# A helical minibinder against a ParB/Srx family domain

A glutamate stands out in this binding site, a negative charge set among methionines, a valine, an alanine and a proline. It belongs to the target, a ParB/Srx family N-terminal domain-containing protein from Enterobacteriaceae. Every structure and binding outcome described here comes from prediction, and none has been measured.

Target sequence: MVATNTTAKKPAKTTRQTKSAEKIAQSTEQKLVQLLADTPVQIFPYSRLSHTDLNTRIIPHTDQEVEEMADSIQAMGILQNLIGAELPDGTIGIVGGEGRRRGTGILVMRGVLDADTPFVPVKVLPVEMAVAASMIENGRRKNMHPAEQIIGLR

Starting binder, a 64-residue minibinder: SERKRMIRAKYRRLVEEAKEEYREEGIPLTSDAFMIEILFLRYEYRQALREAAAEGGDDDDDDE

Folding the sequences together gives this model.
Amino acid sequence: MVATNTTAKKPAKTTRQTKSAEKIAQSTEQKLVQLLADTPVQIFPYSRLSHTDLNTRIIPHTDQEVEEMADSIQAMGILQNLIGAELPDGTIGIVGGEGRRRGTGILVMRGVLDADTPFVPVKVLPVEMAVAASMIENGRRKNMHPAEQIIGLR
Amino acid sequence: SERKRMIRAKYRRLVEEAKEEYREEGIPLTSDAFMIEILFLRYEYRQALREAAAEGGDDDDDDE
Repeated sequence: MVATNTTAKKPAKTTRQTKSAEKIAQSTEQKLVQLLADTPVQIFPYSRLSHTDLNTRIIPHTDQEVEEMADSIQAMGILQNLIGAELPDGTIGIVGGEGRRRGTGILVMRGVLDADTPFVPVKVLPVEMAVAASMIENGRRKNMHPAEQIIGLR
Repeated sequence: SERKRMIRAKYRRLVEEAKEEYREEGIPLTSDAFMIEILFLRYEYRQALREAAAEGGDDDDDDE
């Protein structure tokens, strides 16, 4: 029973109904998805972006994967925005898309891209929400059929 | 200050309620779903602290 927001296996609680944890998590996920939809993509130069330990739960890209990413970025640009949070040092810490940040860094080292040229599309969120968004993005990609992920890439 | 203490007490209570609800459903507290729930509560808590500070007045000097 999900009458007004509670899991009612016991006699009804008087003021606040207990929801199942799964339904609470789904509601929170929907709020986060709306926040992402409302957050504009901003374009940053590579020099404004930094690595952060907040992405330690994401499987890191191998050096070969980052080189391939750089080649793709050089040919086509960055097709999917990154997720970041403003850090105390004033840089944008990349929480989602660290491979794309590293690939862009390779283009800067190759001399193809100026580190101060606005280039990288990022959605900037409060740090807690950037981490949550990165976790949902990774989970959704794992749950999608490979063909659907390829078609949905931007 | 008492205001910051009440905000922190509310946050701690909400975290414990979330833990109880997830345990009742058999969802591990190490799950991504639970972590996302806690991140949202933490965001709301920090916003409440920021709003309390922005209203000025008697800031709690024993915070941090």

The glutamate is target E128, and the binder's R46 forms a salt bridge with it. The binder's second helix makes most of the contacts, lying across target residues P126 to I136 and reaching T28 and K31 on another helix. The binder's first helix touches target A21 and I24. Mutations are always in the binder, and each variant is compared with the baseline, the best design up to that point.

## The second helix and its neighbours

The first variant combines L39R and F40T. Binder L39 rests on target E128, V131 and A132, while F40 lies against target T28, K31 and M129. Predicted binding is far weaker, and no reliable placement of the binder emerges. Arginine might seem a good partner for E128, but it also brings charge to nonpolar neighbours, and threonine offers much less surface than a ring. Either could be responsible.

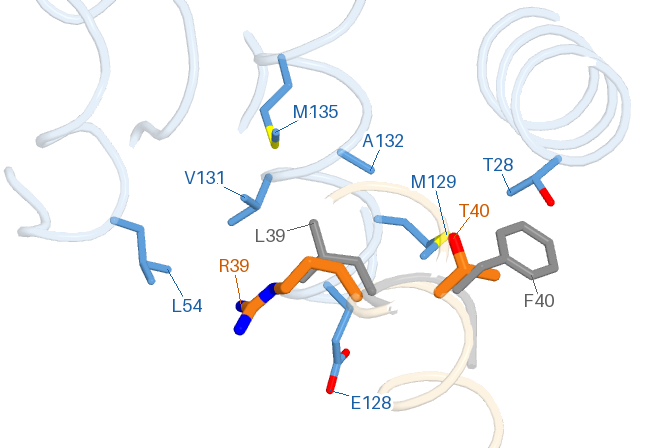
L39R and F40T laid onto the earlier pose near target T28, E128, M129, V131 and A132, with old side chains gray, new ones orange and target residues blue. Only one of the repeated predictions is pictured each time, with dashes for its possible hydrogen bonds; the discussion ignores those that don't recur across predictions.

Next come E21Y and I36P. Binder E21 touches target I24, and I36 nestles against target A132, M135 and I136. The pair is expected to hurt, leaving the docking uncertain. Proline is a natural suspect because it lacks the backbone NH that a helix uses for hydrogen bonding, although the tyrosine may contribute.

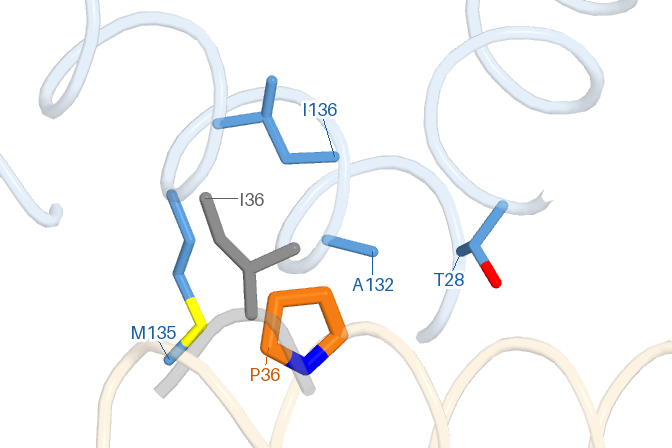
I36P with target T28, A132, M135 and I136.

E37I, R42K and R46A alter the polar contacts. Binder E37 hydrogen-bonds to target T28, R42 leans on target E128, and R46 pairs with that glutamate's charge. The modelled interface deteriorates and has no dependable geometry. Alanine cannot form the salt bridge, which is one plausible cause, but the mutations cannot be judged separately.

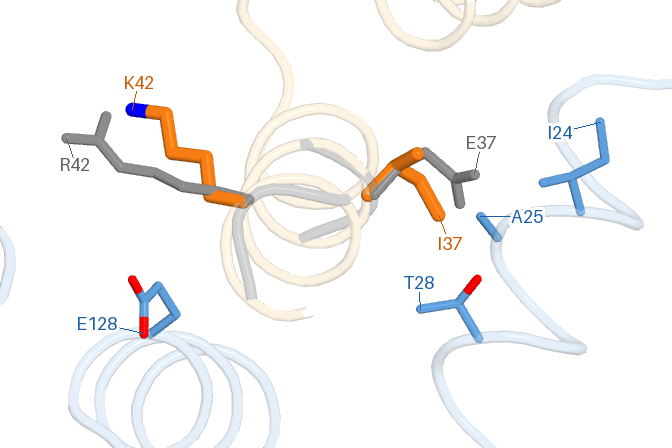
R42K and E37I laid onto the earlier pose, with target I24, A25, T28 and E128.

E21Y returns alongside I27F and E37L. Here the old residues are binder E21 on target I24, the loop residue I27 grazing target A21, and E37 bonded to target T28. Predicted binding is weaker, with no trustworthy pose. The larger rings may fit poorly at this edge, though there are no new contacts to confirm it.

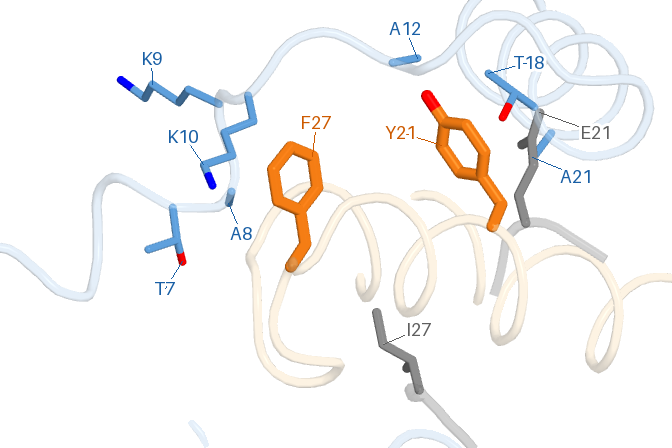
E21Y and I27F with target residues including K9, K10, T18 and A21.

Another variant pairs F40L with R42I, replacing the ring against target T28, K31 and M129 and the arginine beside target E128. This is expected to hurt, and the binder finds no convincing position. Leucine is hydrophobic but lacks a broad, flat face, while isoleucine removes a positive charge near the glutamate. Both are reasonable explanations.

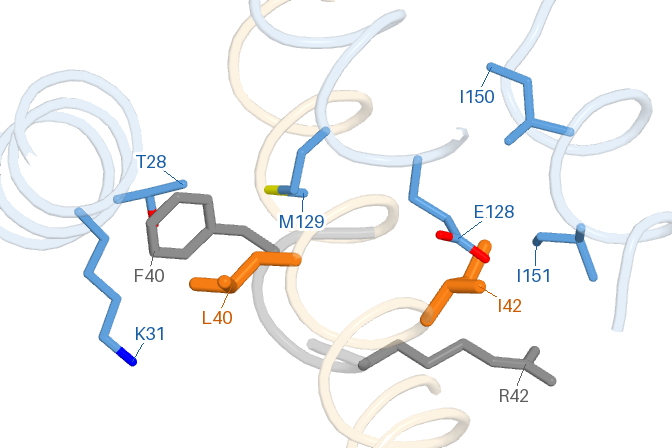
F40L and R42I with target T28, K31, E128, M129, I150 and I151.

I36A, on its own, trims the side chain that meets target A132, M135 and I136. The modelled interface deteriorates, and the placement becomes unreliable. Alanine suits a helix well, so the likely cost is lost nonpolar packing: a methyl group cannot fill the space that isoleucine occupies.

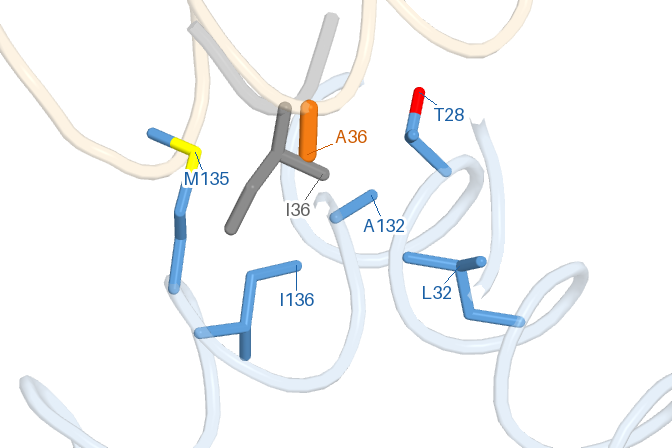
I36A with target T28, L32, A132, M135 and I136.

L39F enlarges the residue resting on target E128, V131 and A132. Predicted binding is weaker, again without a clear docking arrangement. Both side chains are hydrophobic, which suggests that shape matters here and that the rigid ring is too bulky for the space.

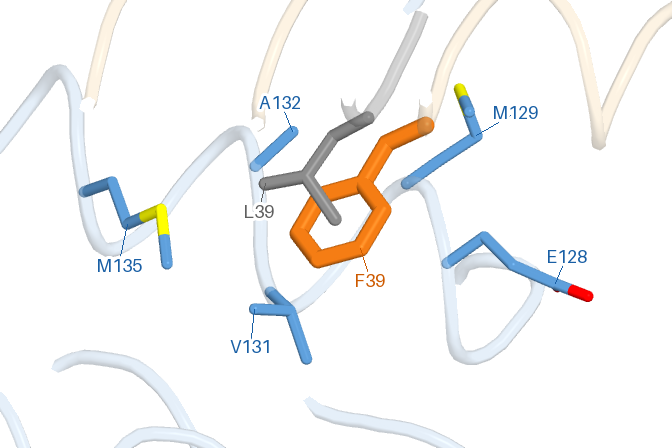
L39F with target E128, M129, V131, A132 and M135.

F40Y adds a hydroxyl to the ring lying against target T28, K31 and M129. The modelled interface improves, and this variant becomes the baseline. Y40 keeps the same partners. A polar tip may suit a spot bordered by threonine and lysine, but no new hydrogen bond appears, so the contacts do not establish the reason.

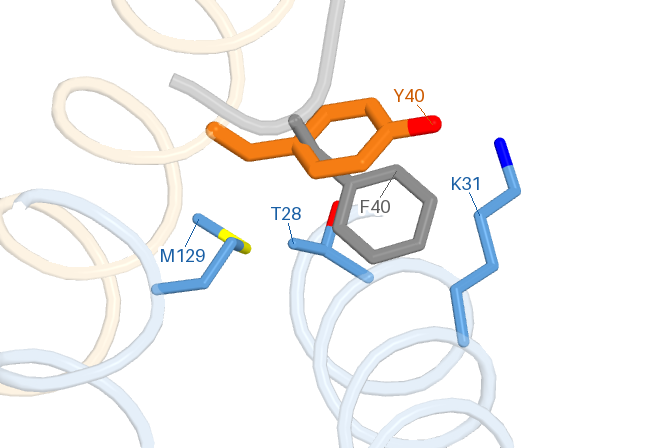
F40Y with target T28, K31 and M129.

## Around target A21, I24 and T28

In the new baseline, binder E37 touches target I24 as well as hydrogen-bonding to T28. With E37V, predicted binding is essentially unchanged, so the mutation is not carried forward. Valine keeps the I24 contact and gives up the hydrogen bond. That bond seems dispensable, perhaps because a glutamate pays for it by shedding bound water.

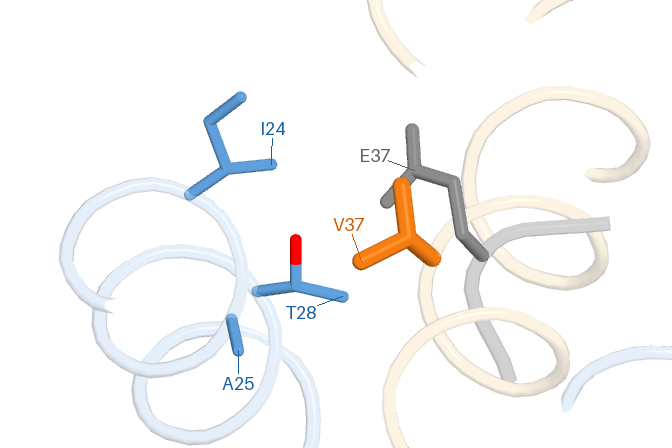
E37V with target I24, A25 and T28.

D32V, L39I and R42Y arrive together. Binder D32 touches target M135, and L39 now reaches target A147 and I150 besides E128, V131 and A132. R42 contacts target I150 and forms a salt bridge with E128. Predicted binding is much weaker, and no credible pose remains. Valine and isoleucine branch close to the backbone, which can disfavor a helix and alter packing, while tyrosine removes the charge pair. The blame cannot be divided.

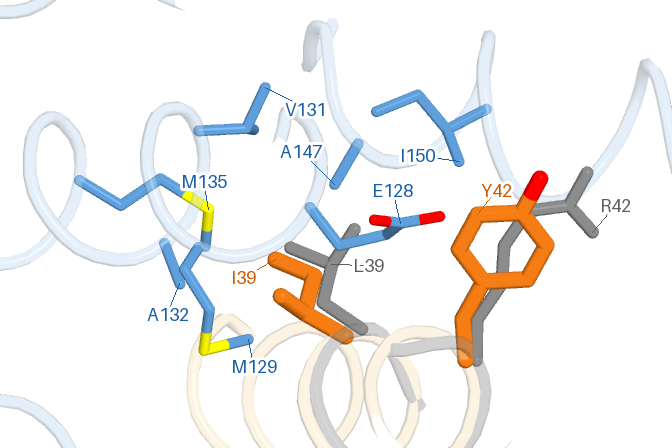
L39I and R42Y laid onto the earlier pose near target E128, V131, A132, M135, A147 and I150.

The next variant carries E21M, Y22L and I27L. Binder Y22 sits on target A21, whereas E21 only brushes target K19, A21 and I24, and I27 skims target A21 and E22. The combination is expected to hurt. M21 settles against target I24, but neither leucine holds a lasting contact, and binder I36 loses target A132. Removing the ring at position 22 may loosen this edge, with effects that spread to the second helix.

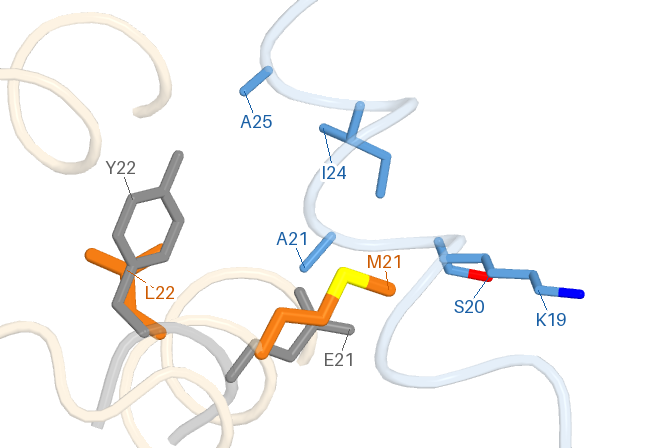
E21M and Y22L with target K19, S20, A21, I24 and A25.

I36S and Y43F change the isoleucine on target A132, M135 and I136 and the tyrosine on target P126 and M129. The modelled interface deteriorates sharply, leaving the binder's position unresolved. Small, polar serine probably sacrifices the same packing as alanine did, although loss of the tyrosine hydroxyl could also matter.

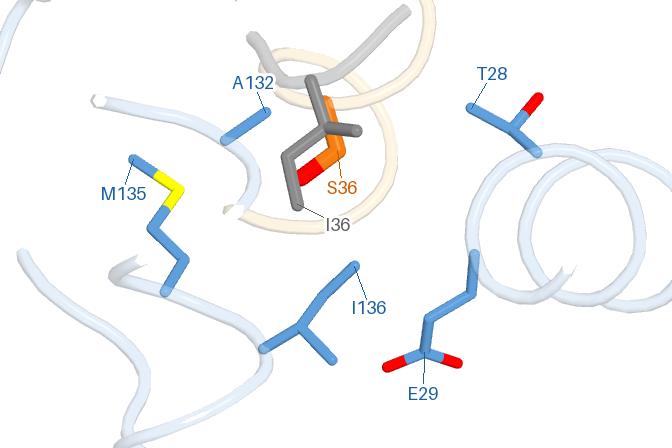
I36S with target T28, E29, A132, M135 and I136.

E37V is tried again, now with E21A. Binder E37 has its contacts with target I24 and T28, and E21 lightly touches target K19, A21 and I24. Predicted binding is stronger, and both mutations enter the baseline. V37 lies against target I24 and T28, the new alanine makes only glancing contacts, and binder R42 loses its salt bridge. Since E37V alone was neutral, the gain seems to need E21A, alone or in partnership. Removing both charges may let the helices meet more comfortably near target I24.

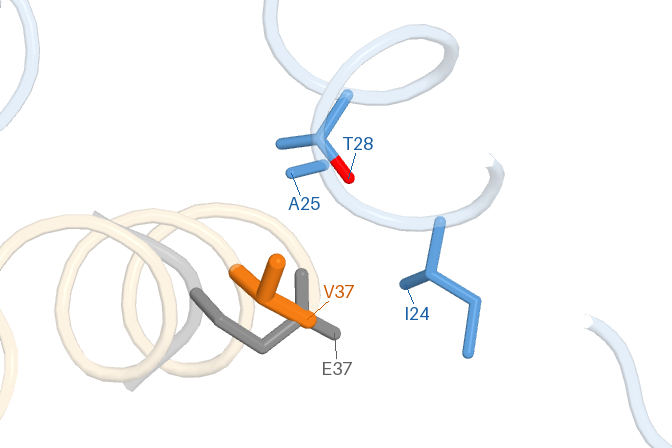
E37V with target I24, A25 and T28.

## The flanks of the interface

R42A and Y43K replace an arginine that now just grazes target E128 and the ring covering target P126 and M129. They are expected to hurt badly, and the prediction cannot place the binder with assurance. Lysine is probably a poor substitute for an aromatic face on proline and methionine, even with a glutamate nearby. The effect of R42A is not separated from it.

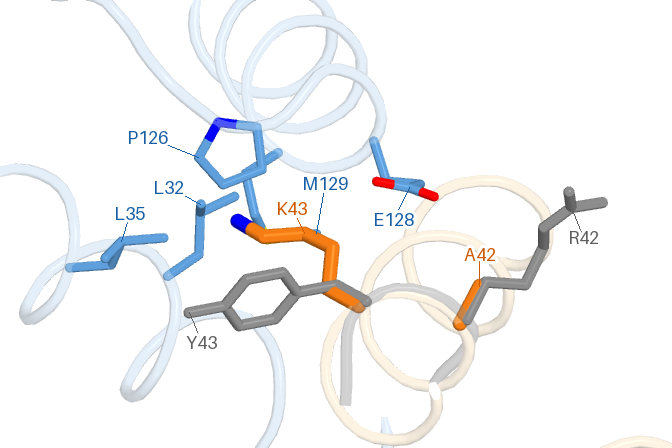
Y43K and R42A laid onto the earlier pose, with target L32, L35, P126, E128 and M129.

E25D, D32K and Y45L follow. Binder E25 touches target A21 and hydrogen-bonds to its backbone, D32 meets target M135, and Y45 has no persistent partner. The modelled interface improves, making this the baseline. D25 and K32 keep their predecessors' contacts, and L45 stays off the target. The binder shifts, and its Y43 gains contact with target E128. A better overall seating may explain the result, but no single mutation can be credited.

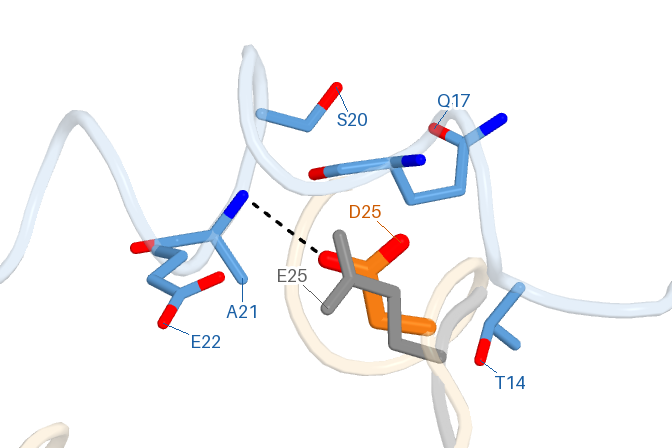
E25D with target T14, Q17, S20, A21 and E22.

D25Y and L39A then alter the aspartate bonded to the backbone of target A21 and the leucine on target E128, V131 and A132. Predicted binding is far weaker, with no well-defined complex. Tyrosine is unlikely to reproduce the short aspartate's hydrogen bond, and alanine would leave a gap, so the two ends of the contact may both suffer.

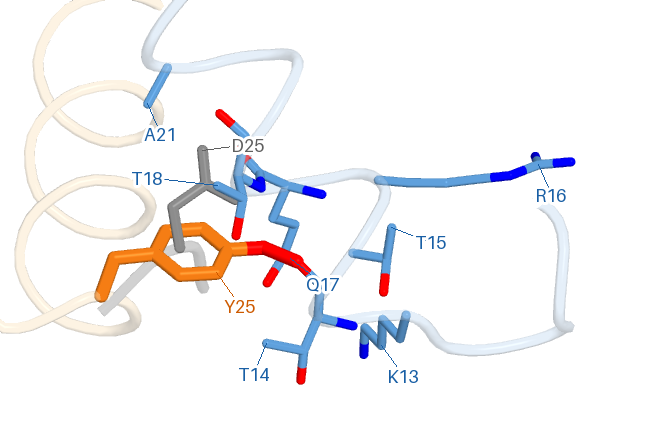
D25Y with target residues T14, Q17, T18 and A21 among those drawn.

R42Y is now tested alone, at a position that only lightly touches target E128. It is expected to hurt. Y42 meets target I151, and binder K32, M35 and L39 pick up target M144, P146 and M135, respectively. Added contacts evidently do not guarantee a better design. They do not explain this result, though losing a positive charge near E128 is a possible cost.

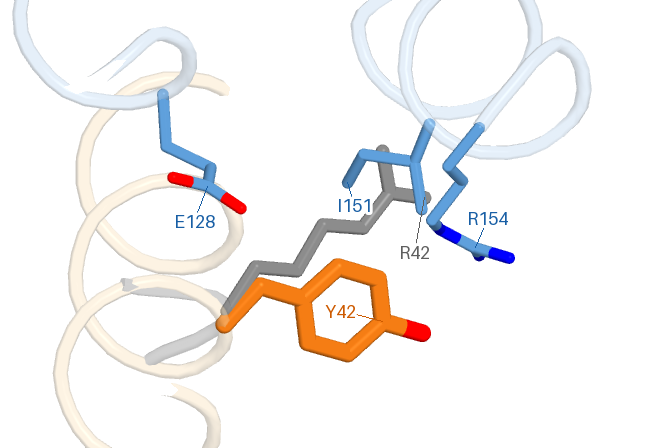
R42Y with target E128, I151 and R154, the old binder laid onto the new pose.

L14D and Y22F change the first helix, where binder L14 makes no sustained target contact and Y22 rests on target A21. Predicted binding is stronger, and both are kept. F22 stays on that alanine, and D14 remains out of contact. Farther away, binder M35 gains target I150, while L39 and R42 gain target L153. The effect may be indirect, through the way the binder's helices sit, and cannot be assigned to either mutation.

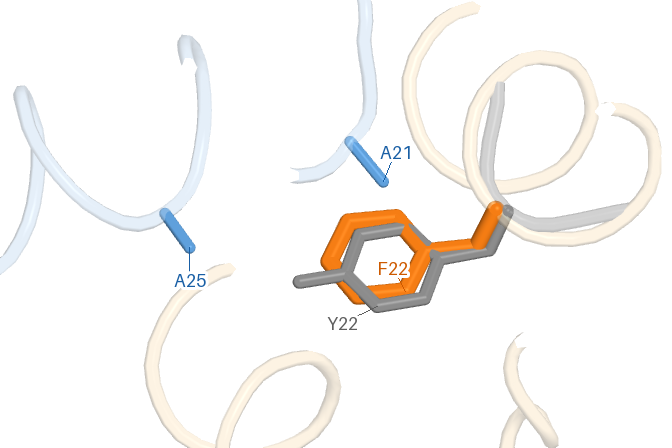
Y22F with target A21 and A25, the old binder laid onto the new pose.

## What this target wants

That last variant is the best overall, with a confidently modelled interface and predicted binding far stronger than at the start. It carries L14D, E21A, Y22F, E25D, D32K, E37V, F40Y and Y45L.

Final binder: SERKRMIRAKYRRDVEEAKEAFREDGIPLTSKAFMIVILYLRYELRQALREAAAEGGDDDDDDE

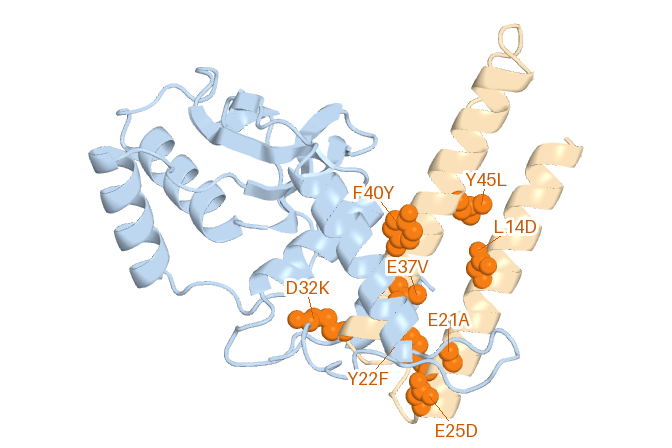
The whole final complex, with the target pale blue, the binder pale orange and side chains that differ from the start as orange spheres.

The predictions favor a closely fitted, mostly nonpolar face on the binder's second helix. Position 36 wants a substantial hydrophobe such as isoleucine against target A132, M135 and I136. Position 39 favors leucine beside target V131 and A132. Tyrosine is preferred to phenylalanine at 40, against target T28, K31 and M129, and the best design retains Y43 over target P126 and M129.

Around that core, binder R46 pairs with target E128, R42 hydrogen-bonds to the backbone of target L153, and K32 and M35 cover target M135. At the other edge, the predictions favor small, uncharged residues at binder positions 21 and 37 together. The best design also keeps a ring at 22 and an acidic side chain at 25, both meeting target A21.

The clearest things to avoid, each modelled alone, are alanine at binder position 36, phenylalanine at 39 and tyrosine at 42. Combined mutations also argue, less directly, against proline or serine at 36, charge or a much smaller residue at 39, and removal of the rings at 22, 40 and 43.